Changing a minibinder step by step against an AsnC/Lrp family protein

The target was a transcription regulator AsnC/Lrp ligand binding domain-containing protein from Burkholderiaceae.

Target sequence: MVQSIARATRKLHTVVAFDVTLPGLDSSGPRRILQKALGGEARMQVIATDRRHDCLTLHVEVPSRSLSDVIGIITSRFEQATLGRATTYSLRC

Starting binder sequence: KKSKKSRKKARKFLKLLRELFRKFMKIAEKAFENDMKFNENPGEDDGELEEEMEEFYEEVYNRAIKKYNKIHRIFRRINR

Backbone model:
Amino acid sequence: MVQSIARATRKLHTVVAFDVTLPGLDSSGPRRILQKALGGEARMQVIATDRRHDCLTLHVEVPSRSLSDVIGIITSRFEQATLGRATTYSLRC
Amino acid sequence: KKSKKSRKKARKFLKLLRELFRKFMKIAEKAFENDMKFNENPGEDDGELEEEMEEFYEEVYNRAIKKYNKIHRIFRRINR
Repeated sequence: MVQSIARATRKLHTVVAFDVTLPGLDSSGPRRILQKALGGEARMQVIATDRRHDCLTLHVEVPSRSLSDVIGIITSRFEQATLGRATTYSLRC
Repeated sequence: KKSKKSRKKARKFLKLLRELFRKFMKIAEKAFENDMKFNENPGEDDGELEEEMEEFYEEVYNRAIKKYNKIHRIFRRINR
């Protein structure tokens, strides 16, 4: 009963979470581009900067968008992006 | 190996790779959505199948991402 009712009544708010590694050490441009393309609810934070390899890594969380949609945006805007592991999860309420 | 022609070919290949990768991810996600919808029937399902399917498709996505990154890196070096 609980599992049937919970699934039927739950309005899922899917969140896509993943890391993306970009060339360069300045995140301001990439953050601006991603914020505009993904919307105001997207969250992104610099979680790593690698001066040796001249790259930085952003952790990105995007609610209410599919993984394929987000990947499409990233690969279209950033030709040299490296994609980290992706997690898609649903928020209740 | 770093000729202009070789770099131009690598750039074109990388563009096609990105387009193909995007299409694959879309198809996989649609398959996941259809499987989830198909298994919404009440009855025997207590959420374990749903969880297993989520884990399966998450692994599918991440394997594709790994393959994409590997191929992209090889051809990116040529395009430098």

Every structure and every effect on binding described here was computed, not measured in an experiment.

The first step changed the binder's aspartate 45 to asparagine and glutamate 58 to lysine, and the prediction was a large setback. Asp45, in the loop, had no steady partner, while Glu58, on the second helix, grazed the target's strand at Ala86, Thr87 and Thr88. The variant could not be placed reliably, and the starting design remained the incumbent, the best so far.

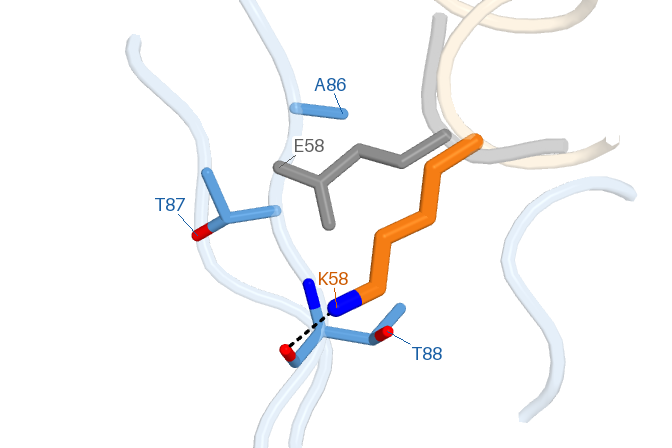
Glutamate 58 to lysine, with the old side chain in gray, the new one in orange and target Ala86, Thr87 and Thr88 in blue. These views use one predicted model apiece and draw its polar contacts as dashes; only those that persist from model to model count as bonds in the text.

For asparagine 41 to tryptophan, the computed call was no real difference. This loop position went from having no steady contact to brushing target Gln3, probably too little for a large ring to contribute. The change was dropped.

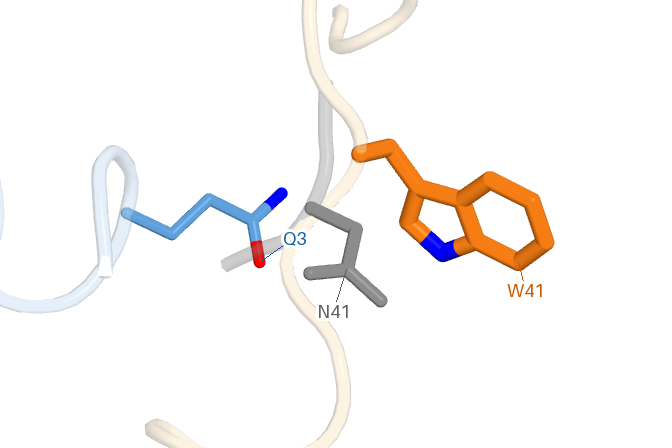
Asparagine 41 to tryptophan, near target Gln3.

A binder combining arginine 22 to glutamate, glutamate 40 to asparagine and aspartate 45 to tryptophan was predicted to engage far less tightly than the incumbent. Arg22, on the first helix, had rested against target Gly72 and hydrogen-bonded to Thr75, whereas the two loop residues made little contact. The charge reversal was one possible cause, but no dependable complex emerged to confirm it.

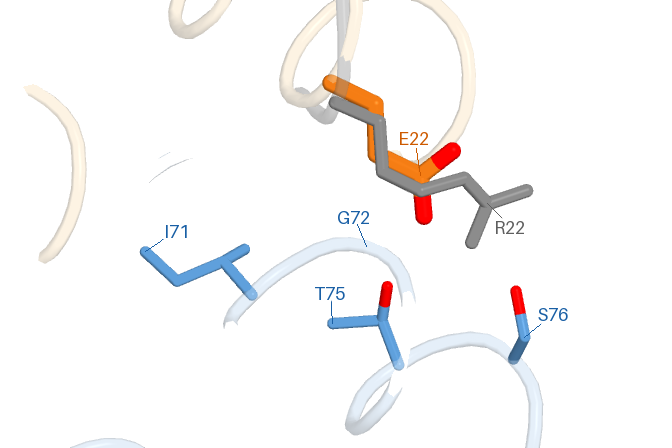
Arginine 22 to glutamate, overlaid on the earlier pose, with target Ile71, Gly72, Thr75 and Ser76.

With glutamate 40 to leucine, asparagine 41 to leucine and glutamate 58 to arginine, predicted binding went down. Glu40 had only skimmed target Arg7, and the variant's placement was uncertain. Both variants with a positive charge at position 58 had now lost, although accompanying loop changes could have been responsible each time.

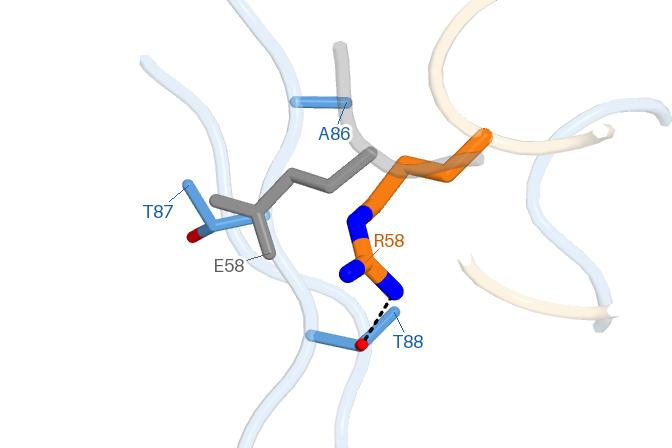
Glutamate 58 to arginine, beside target Ala86, Thr87 and Thr88.

Together, methionine 25 to leucine, glutamate 54 to histidine and asparagine 69 to glutamate helped predicted binding. On the first helix, Leu25 kept methionine's contacts with target Ser68 and Ile71 but not Leu67. On the second, Glu69 reproduced asparagine's contacts with target Thr82 and Leu83. Where Glu54 had lacked a steady partner, His54 hydrogen-bonded to target Thr88 and Ser90 and lay against Tyr89.

A histidine ring can both pack and hydrogen-bond, which plausibly suited this strand, but no change was tested alone. The binder also shifted, bringing its Glu50 to target Ser90 and Arg92 and costing its Arg22 the bond to target Thr75. All three changes were carried forward.

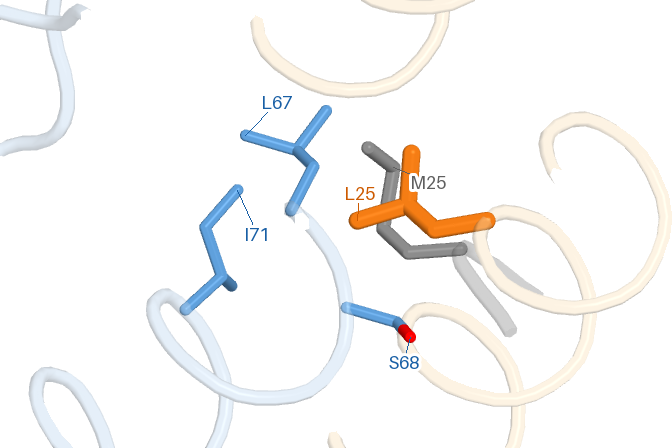
Methionine 25 to leucine, with target Leu67, Ser68 and Ile71.

Isoleucine 65 to asparagine, placed in the new incumbent, seemed highly unfavorable to modelled binding. Ile65, on the second helix, had nestled against target Ile71 and Leu83. No reliable arrangement was found for the variant, probably because an amide gives up bonds to water and gains little against such hydrocarbon side chains.

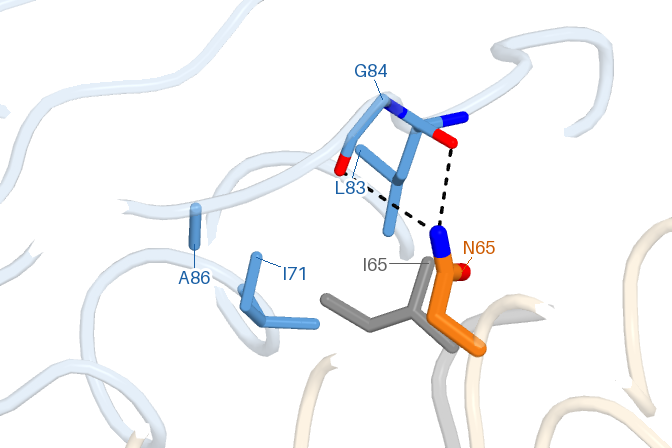
Isoleucine 65 to asparagine, with target Ile71, Leu83, Gly84 and Ala86.

Pairing phenylalanine 21 to tyrosine with isoleucine 65 to glutamate gave a large predicted setback. The original residues converged from the two binder helices on target Ile71 and Leu83. Adding a hydroxyl and a charge likely mismatched that greasy patch, though the new contacts could not be established.

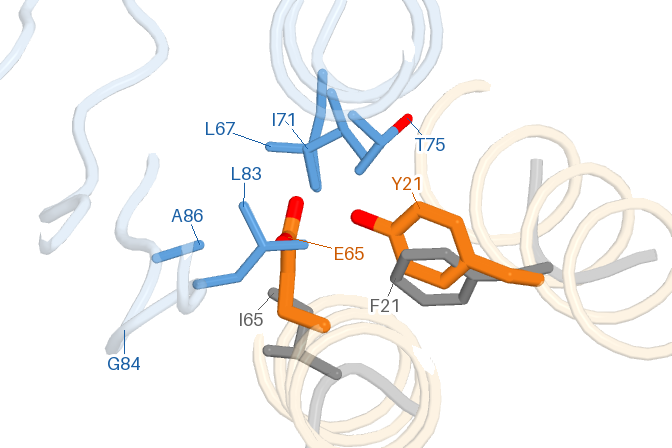
Phenylalanine 21 to tyrosine and isoleucine 65 to glutamate, overlaid on the earlier pose, with target residues including Ile71 and Leu83.

For isoleucine 65 to arginine, the computed verdict was far worse. The binder shifted, and Arg65 lay along target Leu83, Gly84 and Arg85, hydrogen-bonding to the Leu83 backbone but leaving Ile71. The new bond apparently could not repay the cost of putting a charge at a hydrophobic site.

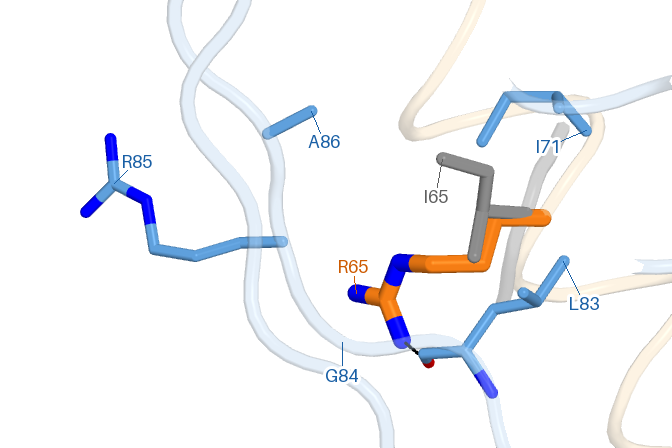
Isoleucine 65 to arginine, with target Ile71 and Leu83 through Ala86.

The binder bearing tyrosine 68 to isoleucine was expected to hold the target far less tightly than the incumbent. Tyr68, on the second helix, had spanned target Thr75 and Leu83. A shorter, branched side chain may have lacked the ring's reach, but the modelled complex was too uncertain to show this.

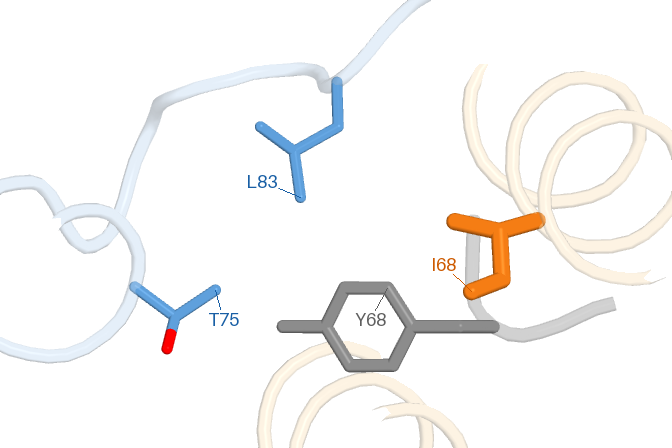
Tyrosine 68 to isoleucine, with target Thr75 and Leu83.

Changing glutamate 58 to asparagine sent predicted binding up. Asn58 preserved the contact with target Thr87 and the hydrogen bond to the Thr88 backbone, and added one to the Thr88 side chain. A short, neutral amide can both donate and accept hydrogen bonds, which may have suited these threonines. Elsewhere, binder Asp45 gained a salt bridge to target Arg92, while binder Ile65 lost touch with target Ile71. This variant became the incumbent.

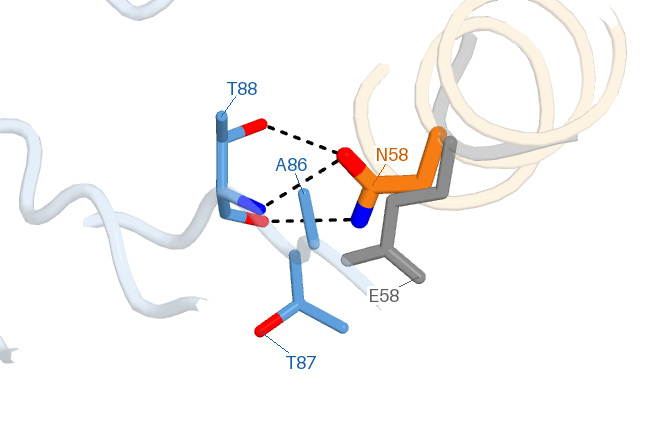
Glutamate 58 to asparagine, beside target Ala86, Thr87 and Thr88.

The next step combined glutamate 29 to isoleucine, asparagine 58 to histidine and arginine 76 to asparagine, and greatly hindered predicted binding. Glu29, on the first helix, had hydrogen-bonded to the backbone of target Leu67 and Ser68 and to the Ser68 hydroxyl. Binder Asn58 had bonded to target Thr88, and binder Arg76 to target Thr82. With three polar sites altered and no trustworthy placement, the loss could not be apportioned.

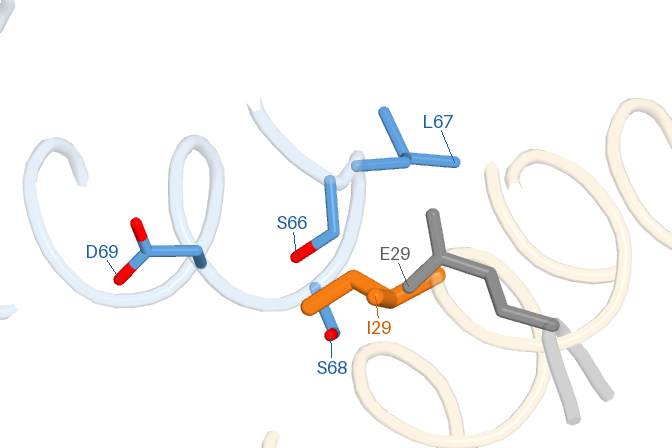
Glutamate 29 to isoleucine, overlaid on the earlier pose, with target Ser66 through Asp69.

Glutamate 29 to leucine with asparagine 58 to histidine also seemed strongly unfavorable in the prediction. The binder found no clear position even with its Arg76 intact. Leucine's side chain cannot accept hydrogen bonds from the backbone at the start of a target helix, and histidine may have fitted poorly beside target Thr88. Either could have explained the result.

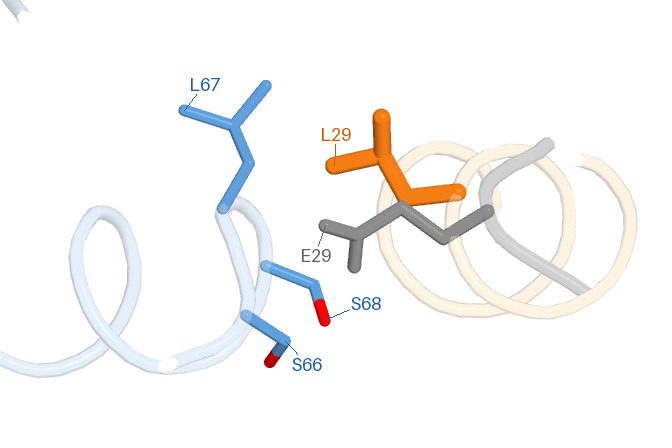
Glutamate 29 to leucine, overlaid on the earlier pose, with target Ser66, Leu67 and Ser68.

Glycine 47 to aspartate amounted to a neutral change in predicted binding. On the second helix, a glancing contact with target Arg92 became a salt bridge. Exposed charge pairs often yield little because water already accommodates both partners, which may have applied here. Gly47 stayed.

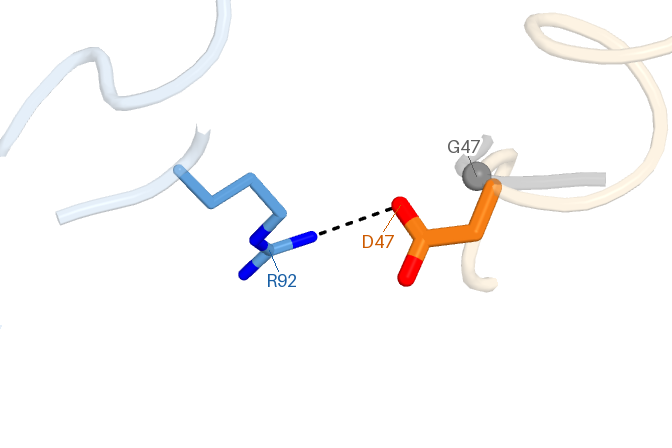
Glycine 47 to aspartate, with target Arg92.

For arginine 22 to lysine with glutamate 40 to isoleucine, the computed call was about even. Lys22 still touched target Gly72 but no longer Ser68. Glu40 had by now formed salt bridges with target Arg7 and Arg10, and these vanished, as did the one from binder Asp45 to target Arg92. The loop's charge pairs thus appeared dispensable. Neither change was kept.

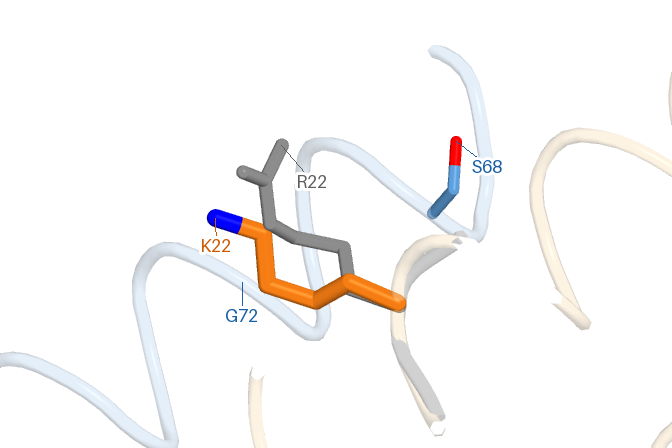
Arginine 22 to lysine, with target Ser68 and Gly72.

With leucine 25 to alanine, the binder was predicted to engage far less tightly than the incumbent. Ala25 reached target Ser68 but not Ile71, and nearby binder Glu29 lost its hold on target Leu67. A lone methyl group probably left this part of the interface underfilled.

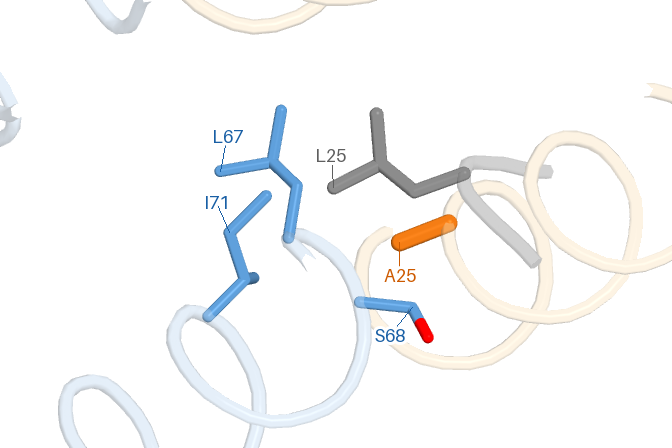
Leucine 25 to alanine, with target Leu67, Ser68 and Ile71.

After glutamate 40 to glutamine, asparagine 58 to threonine and histidine 72 to asparagine, modelled binding fell sharply. His72 had hydrogen-bonded to the backbone of target Glu79, and the variant's contacts were unresolved. Since binder Glu40 had been replaced without evident cost two steps earlier, suspicion fell on positions 58 and 72.

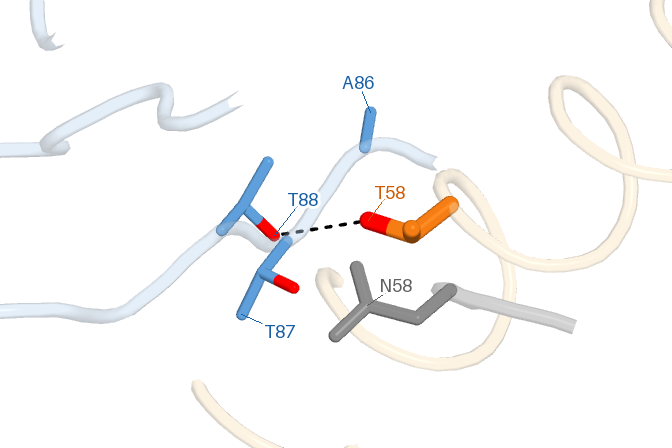
Asparagine 58 to threonine, beside target Ala86, Thr87 and Thr88.

Arginine 22 to glycine with glutamate 29 to glutamine hindered predicted binding. Gly22 lost target Gly72 and scarcely met Ser68, while Gln29 retained the bond to the target's Leu67 backbone but neither bond to Ser68. Reduced packing, a weaker hydrogen-bond acceptor and glycine's tendency to loosen helices could each have contributed.

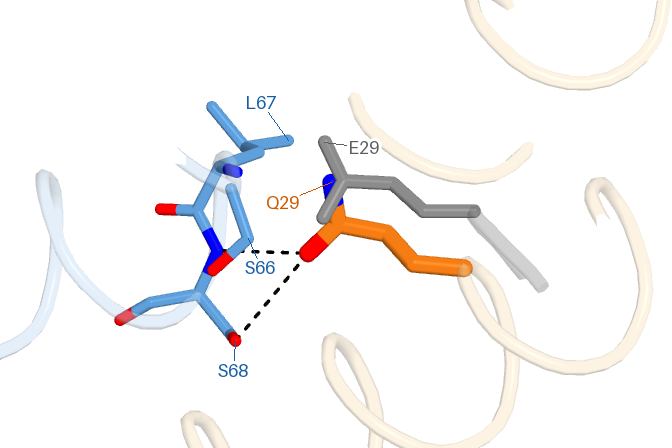
Glutamate 29 to glutamine, with target Ser66, Leu67 and Ser68.

Phenylalanine 21 to leucine and arginine 22 to leucine, placed together in the incumbent, seemed favorable to computed binding. Leu21 only grazed target Ile71 and Leu83, where phenylalanine had packed, but Leu22 added Ile71 to arginine's contacts with Ser68 and Gly72. Binder Arg18 gained hydrogen bonds to target Gly72 and Thr75, and target Ile71 regained binder Ile65 while losing Leu25. This repacking may have seated the first helix better, though neither change was isolated. Both were kept.

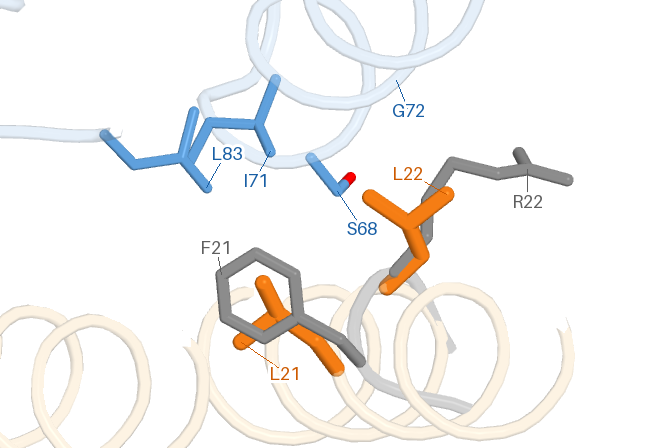
Phenylalanine 21 to leucine and arginine 22 to leucine, with target Ser68, Ile71, Gly72 and Leu83.

Tyrosine 61 to glutamate was a large predicted setback. Tyr61, on the second helix, had lain against target Leu67 and Thr88. The variant had no convincing placement, suggesting that a smaller, charged group could not substitute for the ring's broad surface.

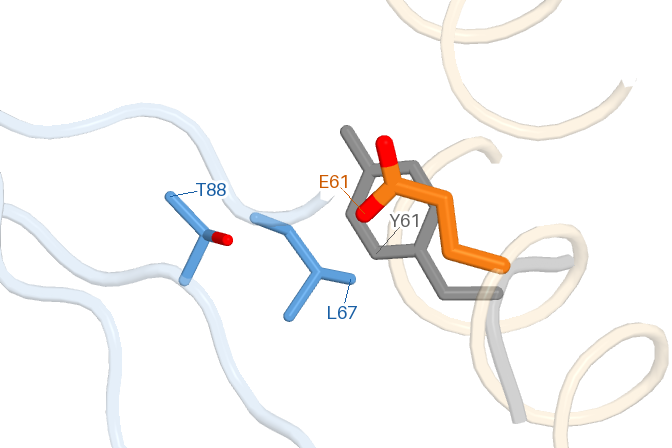
Tyrosine 61 to glutamate, with target Leu67 and Thr88.

The best design overall carried Leu21, Leu22, Leu25, His54, Asn58 and Glu69. It was predicted to bind far better than the start, with a confidently modelled interface.

Final binder sequence: KKSKKSRKKARKFLKLLRELLLKFLKIAEKAFENDMKFNENPGEDDGELEEEMHEFYNEVYNRAIKKYEKIHRIFRRINR

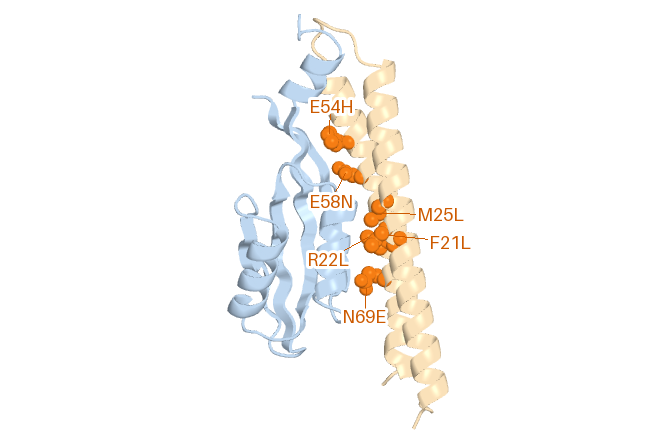
The final complex, with the target in pale blue, the binder in pale orange and the side chains that differ from the start as orange spheres.

Against this target, the predictions favored nonpolar cover for Leu67, Ile71 and Leu83, bordered by hydrogen bonds. Single changes gave the clearest support to the binder's hydrophobic Ile65, aromatic Tyr61 and Tyr68, leucine's bulk at position 25 and a short amide at position 58, facing target Thr88. Grouped changes suggested, less directly, leucines at binder positions 21 and 22, histidine at 54 along the target's strand, and glutamate at 29 to meet the start of the target's helix.

The predictions argued against polar or charged side chains at binder position 65, trading the tyrosines for glutamate at 61 or isoleucine at 68, and trimming position 25 to alanine. Lysine, arginine, histidine and threonine at 58 appeared only in losing combinations. Adding or removing salt bridges in and near the binder's loop made little computed difference.